Interviewer: The target is a TfoX N-terminal domain-containing protein from Rhodobacterales, with this sequence: MATDPGFLEFAHDLFAPLGPITTKRLFGGTGLYVGDAMFAAIINDIIYMKADGALIDAYQGEGSEPFSYGSKTGTRVIPGLTSLPEAALDDPEEALTWARKSLICAEETAARKRAKAR

The starting design is an 86-residue minibinder: SDLEKLFTEEELEEQRELLKELVAEVRRGAKTEEEAIALQRIALRKIREFAERQYKSKERRRAARILLFRVFYREVYEIKQAIRAR

Predicted complex (target, then binder):
């Protein structure tokens, strides 16, 4: 299922101040990257932000919910992809504040992957 | 999913009328892409406020925002394409 081009463009415009954003097709969605760091993904027209540790709790405190999908064995939840708070959709400064935190998280993940590949 | 099932026909008509008004506001007001982006953000806030005022349950608020989002982003994208073609 392809991401709606208007929604993708909205997300691009929202996060543009982070730096040059590139996209990659994911199974079921689109990943958003700065460099090799995937800081967000669009799945079913919802923006999901990369998070780990305390950042997951911070997002949850603002109403964010993790990406989940159904399977025959039950619901699978991906805590490290959690929705952008709804209030941030119409507040670009708030959206960028969250995105910078998620980018740090994504950059740390990318750095660990590079170090292990050596 | 059948998000429309959460609403009466009257409620769905109110959503459609809001959408028409918001799209018309962007179409009238946006001479540049930057203006279209700014007006889109204003319209998204109006959608959120509409849902919060009109519906009490979290489920219905979310459903209304999704239904309105689905059409609104496409309409604004087409407005921006028309600006680019000028």
């Amino acid at each position: 299922m392809a991401t709606d081009p208007g929604f993708l463009e909205f997300a691009h415009d929202l996060f543009a101040p982070l730096g040059p954003i590139t996209t990659k097709r994911l199974f079921g969605g689109t990943g958003l990257y700065v460099g090799d760091a995937m800081f967000a993904a669009i799945i079913n027209d919802i923006i999901y932000m990369k998070a780990d540790g305390a950042l997951i709790d911070a997002y949850q405190g603002e109403g964010s919910e993790p990406f989940s999908y159904g399977s025959k064995t039950g619901t699978r939840v991906i805590p490290g992809l959690t929705s952008l708070p709804e209030a941030a959709l119409d507040d670009p400064e708030e959206a960028l504040t969250w995105a910078r935190k998620s980018l740090i998280c994504a950059e740390e993940t990318a750095a660990r992957k590079r170090a292990k590949a050596r | 999913s059948d998000l429309e099932k959460l609403f009466t026909e009257e409620e769905l008509e109110e959503q459609r009328e809001l959408l028409k008004e918001l799209v018309a506001e962007v179409r009238r007001g946006a001479k540049t892409e930057e203006e279209a982006i700014a007006l889109q953000r204003i319209a998204l806030r109006k959608i959120r406020e509409f849902a919060e005022r009109q519906y009490k349950s979290k489920e219905r608020r979310r459903a209304a925002r999704i239904l309105l989002f689905r059409v609104f982003y496409r309409e604004v994208y087409e407005i921006k394409q028309a600006i680019r073609a000028r």

Where on the target does it sit?

Designer: Its third and fourth helices cover a site that includes the target's Asp4 to Asp13 and Glu86 to Pro92 stretches, where acidic side chains accompany hydrophobic Phe7, Phe10 and Leu89. Every structure and effect described here rests on computed prediction rather than measurement. Each design is built on, and compared with, the best so far, the incumbent.

Interviewer: What happens with binder Tyr77 to His?

Designer: Tyr77, on helix 4, rests against the target's Pro5, Gly6 and Glu9. Predicted affinity is about unchanged, so the incumbent stays. Histidine keeps the Gly6 contact and hydrogen bonds to Glu9, which may offset losing Pro5.

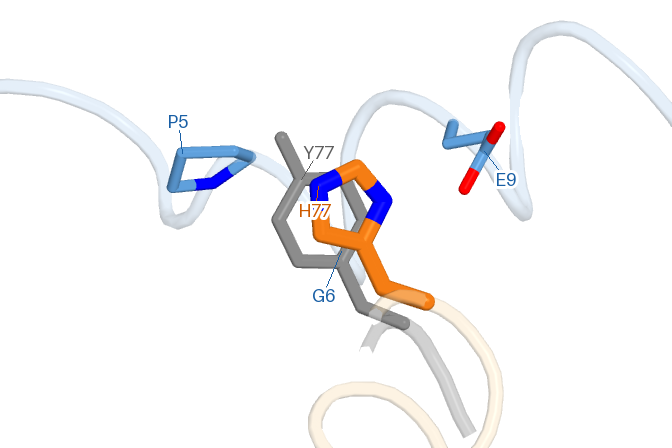
Binder Tyr77 to His, with the old side chain gray, the new one orange, and target Pro5, Gly6 and Glu9 blue. Here and below, any dashes link polar atoms that lie close in one sampled model; the discussion ignores those that don't recur across predictions.

Interviewer: And binder Lys80 to Arg?

Designer: Lys80, a turn further along, forms salt bridges with the target's Glu9 and Asp13. This design is predicted to bind better and becomes the incumbent. Arginine keeps the same partners, and its broad guanidinium group may span them more comfortably. Contacts also shift elsewhere, with binder Ile66 now meeting target Ile46.

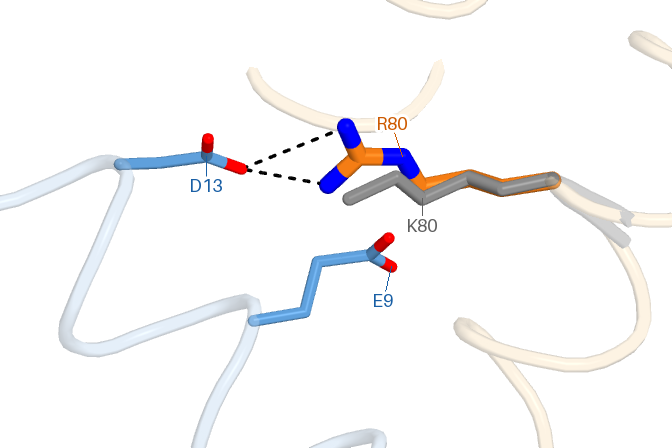
Binder Lys80 to Arg, beside target Glu9 and Asp13.

Interviewer: What about binder Tyr77 to Ile?

Designer: The tyrosine still lies over target Pro5, Gly6 and Glu9. Predicted affinity decreases sharply, and the substitution is dropped. Isoleucine touches the same residues, so those contacts alone don't explain it. Since histidine is tolerated, a flat ring may fit here better than a branched chain.

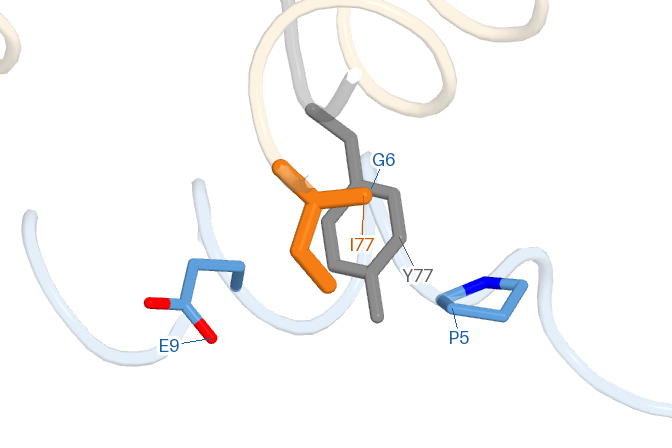
Binder Tyr77 to Ile, with target Pro5, Gly6 and Glu9.

Interviewer: How does binder Arg74 to Gly fare?

Designer: In the incumbent, this helix 4 arginine only grazes target Asp4. The prediction hardly moves, and arginine stays. Glycine's contact is similarly marginal, so there is probably little to lose.

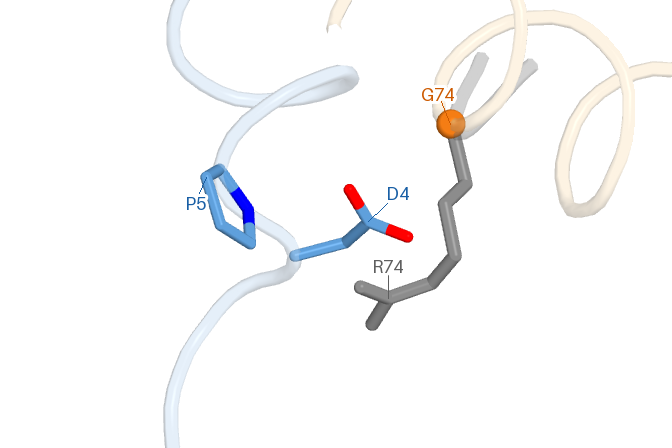
Binder Arg74 to Gly, near target Asp4 and Pro5.

Interviewer: And binder Tyr77 to Lys?

Designer: That replaces the ring covering target Pro5, Gly6 and Glu9. The design underperforms badly in silico and is set aside. It has no reliably modelled placement, so I can only infer that a flexible, charged chain cannot stand in for a ring, even near Glu9.

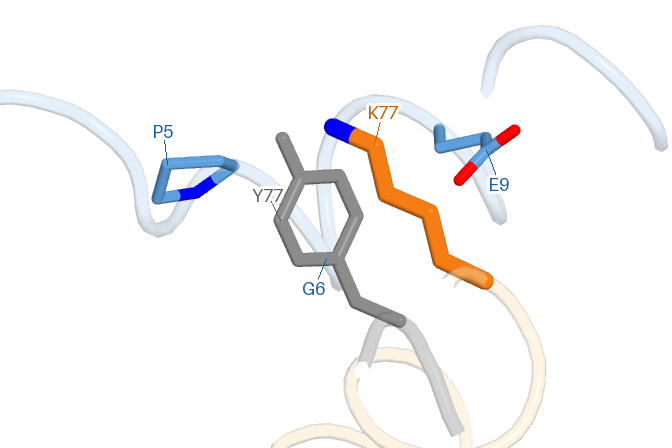
Binder Tyr77 to Lys, with target Pro5, Gly6 and Glu9.

Interviewer: What does binder Arg80 to Glu do?

Designer: Arg80 pairs with the target's Glu9 and Asp13. The variant is predicted to bind far worse, so arginine remains. Its position on the target is uncertain, but repulsion between the new carboxylate and those acids is a likely cause.

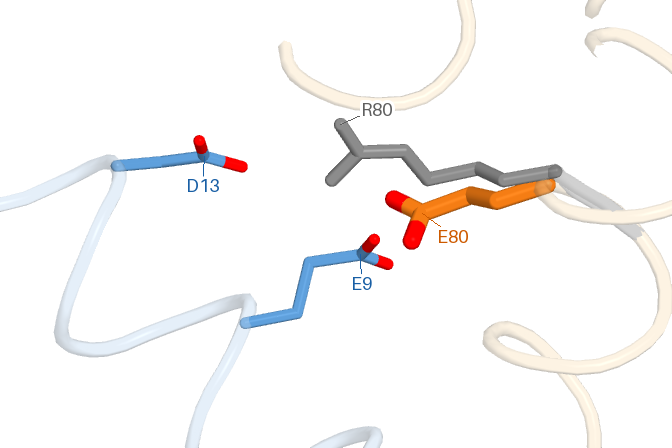
Binder Arg80 to Glu, laid onto the earlier design's pose, beside target Glu9 and Asp13.

Interviewer: What about binder Arg45 to Leu together with Tyr73 to Glu?

Designer: Arg45, on helix 3, touches target Asp90 and makes a backbone hydrogen bond with it. Tyr73, on helix 4, covers target Gly6, Phe7 and Phe10. Predicted affinity decreases, and neither substitution is kept. Leucine still touches Asp90, without the hydrogen bond. Glutamate hydrogen bonds to the Phe7 backbone, but loses Phe10 and brings negative charge near target Asp4. Either change could be responsible.

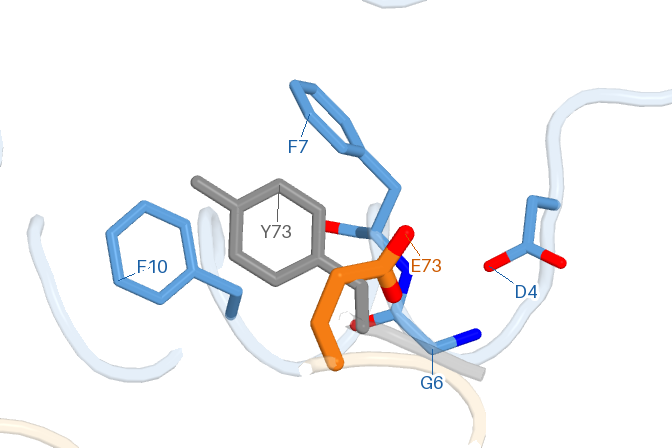
Binder Tyr73 to Glu, among target Asp4, Gly6, Phe7 and Phe10.

Interviewer: And binder Ile66 to Thr with Arg80 to Gln?

Designer: Ile66, on helix 4, leans on target Ile46, while Arg80 bridges target Glu9 and Asp13. The pair underperforms by a wide margin in silico and is discarded. Threonine makes no lasting contact, and glutamine merely brushes the acids. Losing the salt bridges plausibly matters, though the substitutions cannot be separated here.

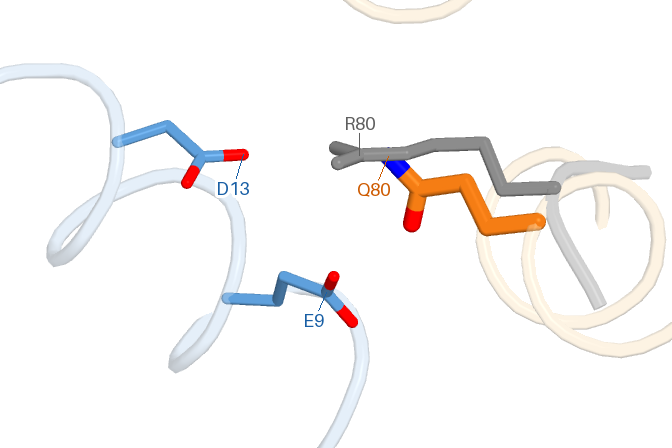
Binder Arg80 to Gln, beside target Glu9 and Asp13.

Interviewer: What comes of binder Leu44 to Ala?

Designer: Leu44, on helix 3, sits against target Phe10. There is a large decrease in predicted affinity, so leucine stays. Alanine has no consistent contact with the target, suggesting that hydrophobic bulk is needed to reach that ring.

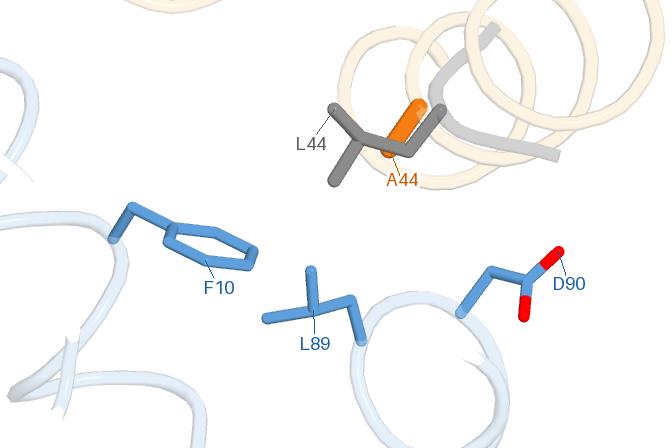
Binder Leu44 to Ala, with target Phe10, Leu89 and Asp90.

Interviewer: And binder Arg80 to Val?

Designer: Again, the arginine's partners are target Glu9 and Asp13. This design is predicted to bind much worse and is not kept. No dependable bound arrangement emerges, but valine presumably lacks both the reach and the charge that lysine and arginine offer.

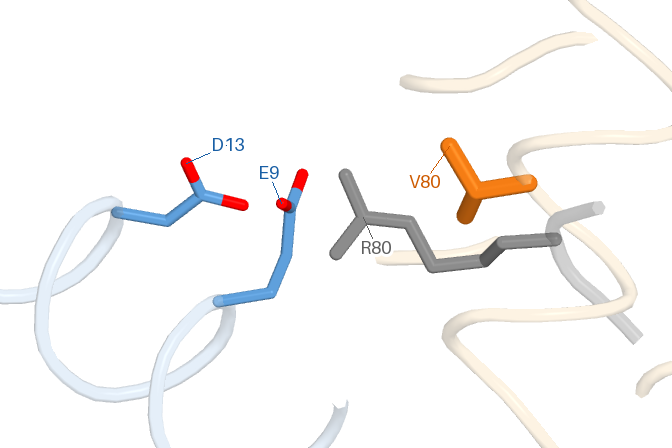
Binder Arg80 to Val, beside target Glu9 and Asp13.

Interviewer: How about binder Arg45 to Phe plus Arg62 to Lys?

Designer: Arg45 contacts target Asp90, and Arg62, on helix 4, skims target Ile46, Tyr48 and Glu86. The design underperforms in silico, leaving the incumbent in place. Phenylalanine scarcely reaches Asp90, while lysine settles against Glu86. The salt bridge from binder Lys58 to target Glu65 also disappears, among other shifts, so the cost may be spread out and cannot be assigned to one substitution.

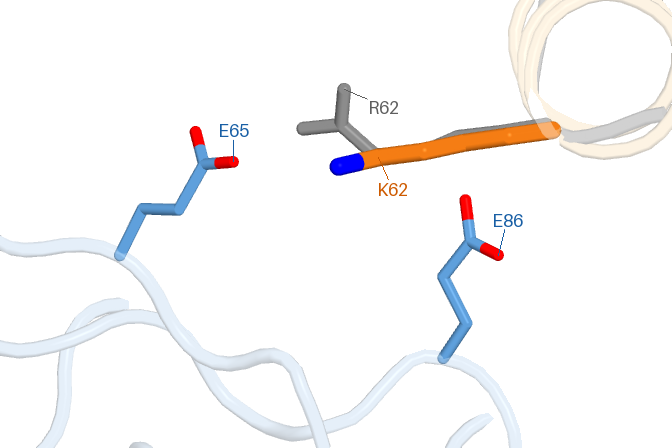
Binder Arg62 to Lys, with the old binder laid onto the new pose, near target Glu65 and Glu86.

Interviewer: What about binder Arg70 to Lys?

Designer: Arg70, on helix 4, has only glancing contact with target Asp4 and Asp45. Predicted affinity holds roughly level, and arginine is retained. Lysine just brushes Asp45, so the swap probably preserves the charge while disturbing little.

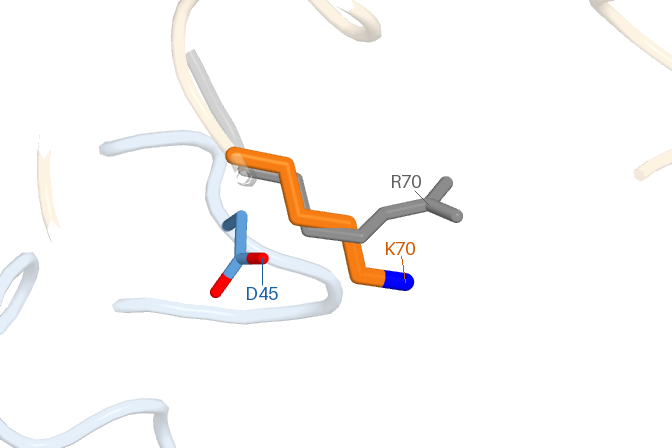
Binder Arg70 to Lys, near target Asp45.

Interviewer: And binder Phe69 to Arg?

Designer: Phe69, also on helix 4, makes hydrophobic contact with target Leu89. Predicted affinity increases greatly, and this becomes the incumbent. Arginine still meets Leu89 and adds a salt bridge to target Glu86, while binder Arg48 gains contact with target Ala87. The long side chain seems to replace the ring's packing while delivering charge to a nearby acid.

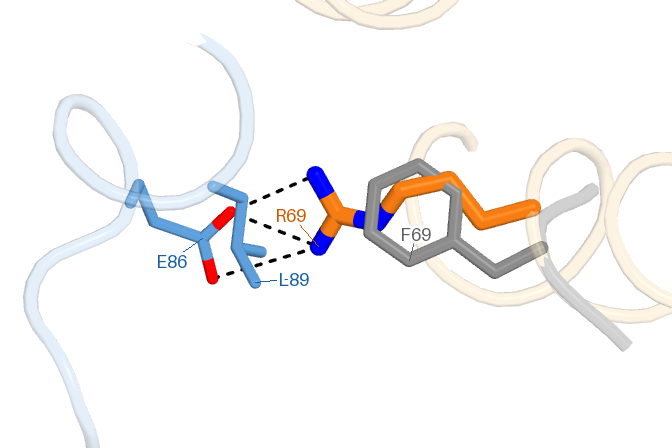
Binder Phe69 to Arg, with target Glu86 and Leu89.

Interviewer: What happens with binder Arg65 to Glu?

Designer: Arg65, a helical turn earlier, also forms a salt bridge with target Glu86. The design is predicted to bind worse and is dropped. Glutamate puts like charges together, and although binder Arg62 now pairs with Glu86, that apparently fails to compensate.

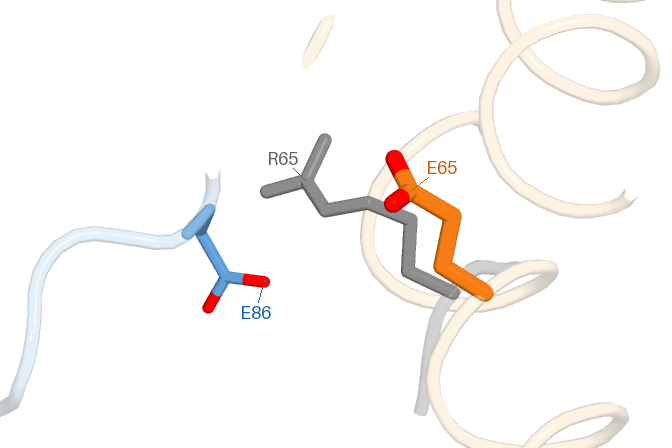
Binder Arg65 to Glu, beside target Glu86.

Interviewer: How does binder Tyr77 to His do on this incumbent?

Designer: Tyrosine again contacts target Pro5, Gly6 and Glu9. The designs are about even in silico, so tyrosine stays. Histidine retains those contacts and hydrogen bonds to Glu9, supporting the idea that either ring suits this surface.

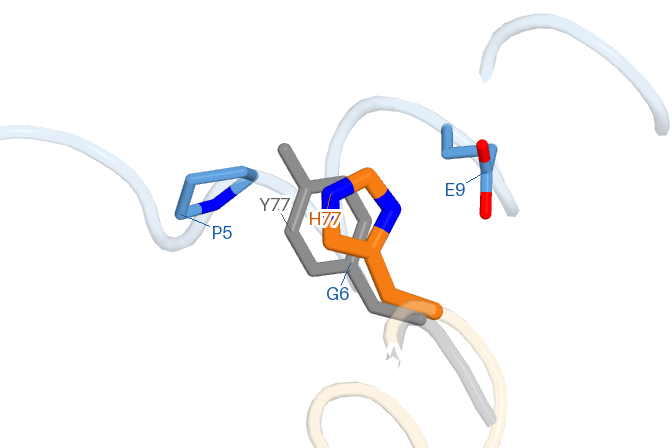
Binder Tyr77 to His, with target Pro5, Gly6 and Glu9.

Interviewer: And binder Glu17 to Ala with Gln40 to Arg?

Designer: Glu17, on helix 2, has no persistent target contact, and Gln40, on helix 3, lightly touches target Phe10. This design outperforms the incumbent in silico, and both substitutions carry forward. Alanine remains out of steady contact, whereas arginine lies against target Phe10 and Asp13, forming a salt bridge with the latter. That offers a plausible explanation, but neither substitution appears alone, so the gain belongs to the pair.

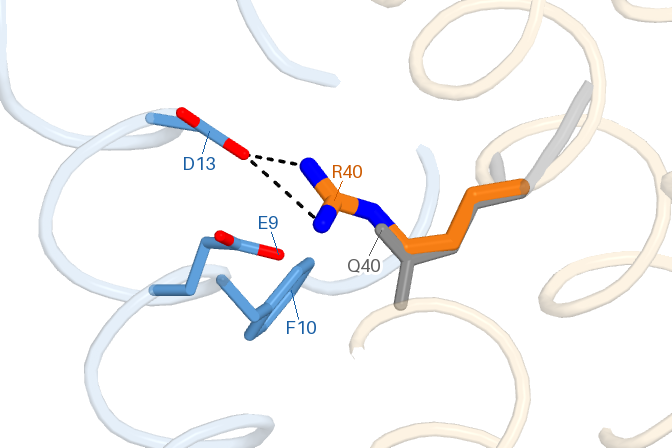
Binder Gln40 to Arg, near target Glu9, Phe10 and Asp13.

Interviewer: What about binder Arg74 to Asn?

Designer: In this incumbent, Arg74 forms a salt bridge with target Asp4. Predicted affinity is essentially the same, and the incumbent stands. Asparagine hydrogen bonds to Asp4 and the backbone of target Gly6. With glycine also tolerated earlier, this position looks permissive.

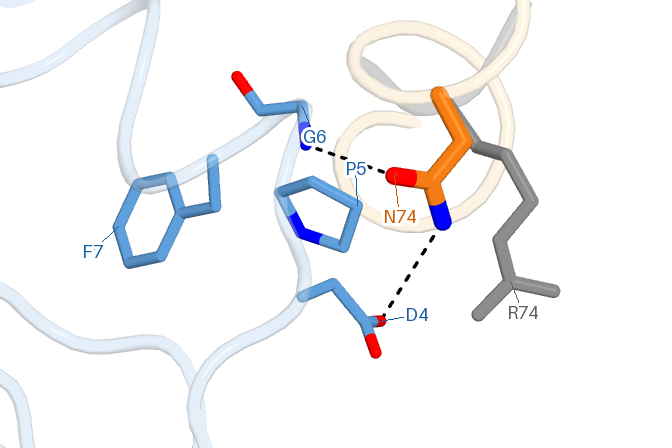
Binder Arg74 to Asn, with target Asp4, Pro5, Gly6 and Phe7.

Interviewer: And binder Arg45 to Lys?

Designer: Arg45 now engages target Asp90 through a salt bridge and a hydrogen bond to its backbone. The prediction shows little difference, so arginine is kept. Lysine touches Asp90 without those bonds, suggesting they are dispensable, at least while a positive charge remains nearby.

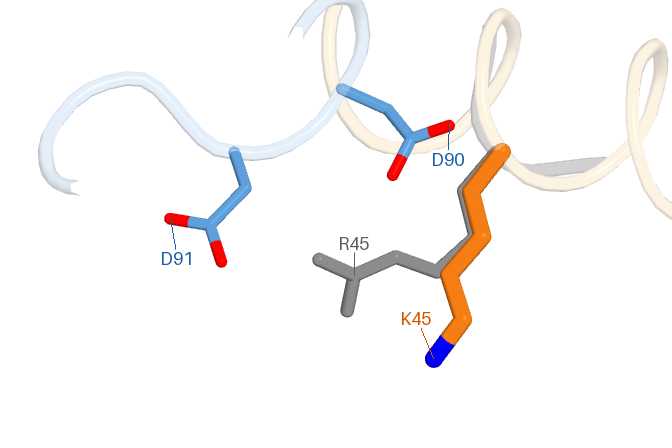
Binder Arg45 to Lys, near target Asp90 and Asp91.

Interviewer: Which design is best overall?

Designer: The one combining Glu17 to Ala, Gln40 to Arg, Phe69 to Arg and Lys80 to Arg. It is predicted to bind far better than the start, with a confidently modelled interface. Its sequence is: SDLEKLFTEEELEEQRALLKELVAEVRRGAKTEEEAIALRRIALRKIREFAERQYKSKERRRAARILLRRVFYREVYEIRQAIRAR

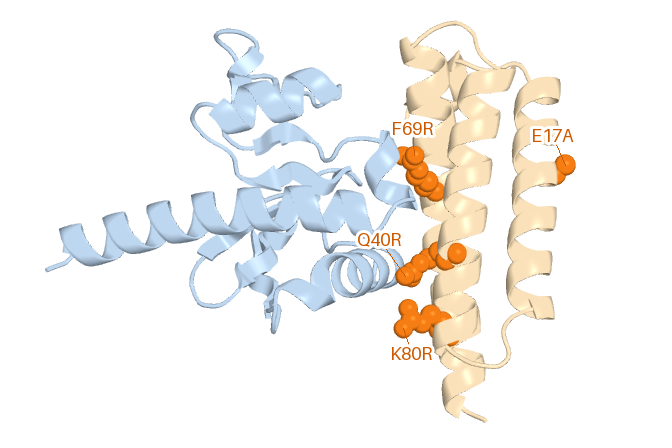
The whole final complex, with the target pale blue, the binder pale orange, and side chains that differ from the start as orange spheres.

Interviewer: So what does this target want from a binder?

Designer: The predictions favor long, positive side chains facing its acids: binder Arg80 at target Glu9 and Asp13, and binder Arg65 and Arg69 at target Glu86. Binder Arg40 at target Asp13 fits the pattern, though its benefit is seen only alongside binder Ala17. Near target Asp90, binder Arg48 supplies a salt bridge, and position 45 accepts arginine or lysine.

They also favor hydrophobic bulk at binder Leu44 against target Phe10, and a tyrosine or histidine ring at binder position 77. Binder Tyr73 covers the target's Phe7 and Phe10, though the case for keeping it comes from a paired substitution. Binder position 74 is forgiving, and 70 accepts lysine.

What they disfavor is an acid at binder position 65 or 80, a shorter neutral side chain at 80, trimming Leu44 to alanine, or giving up the ring at 77.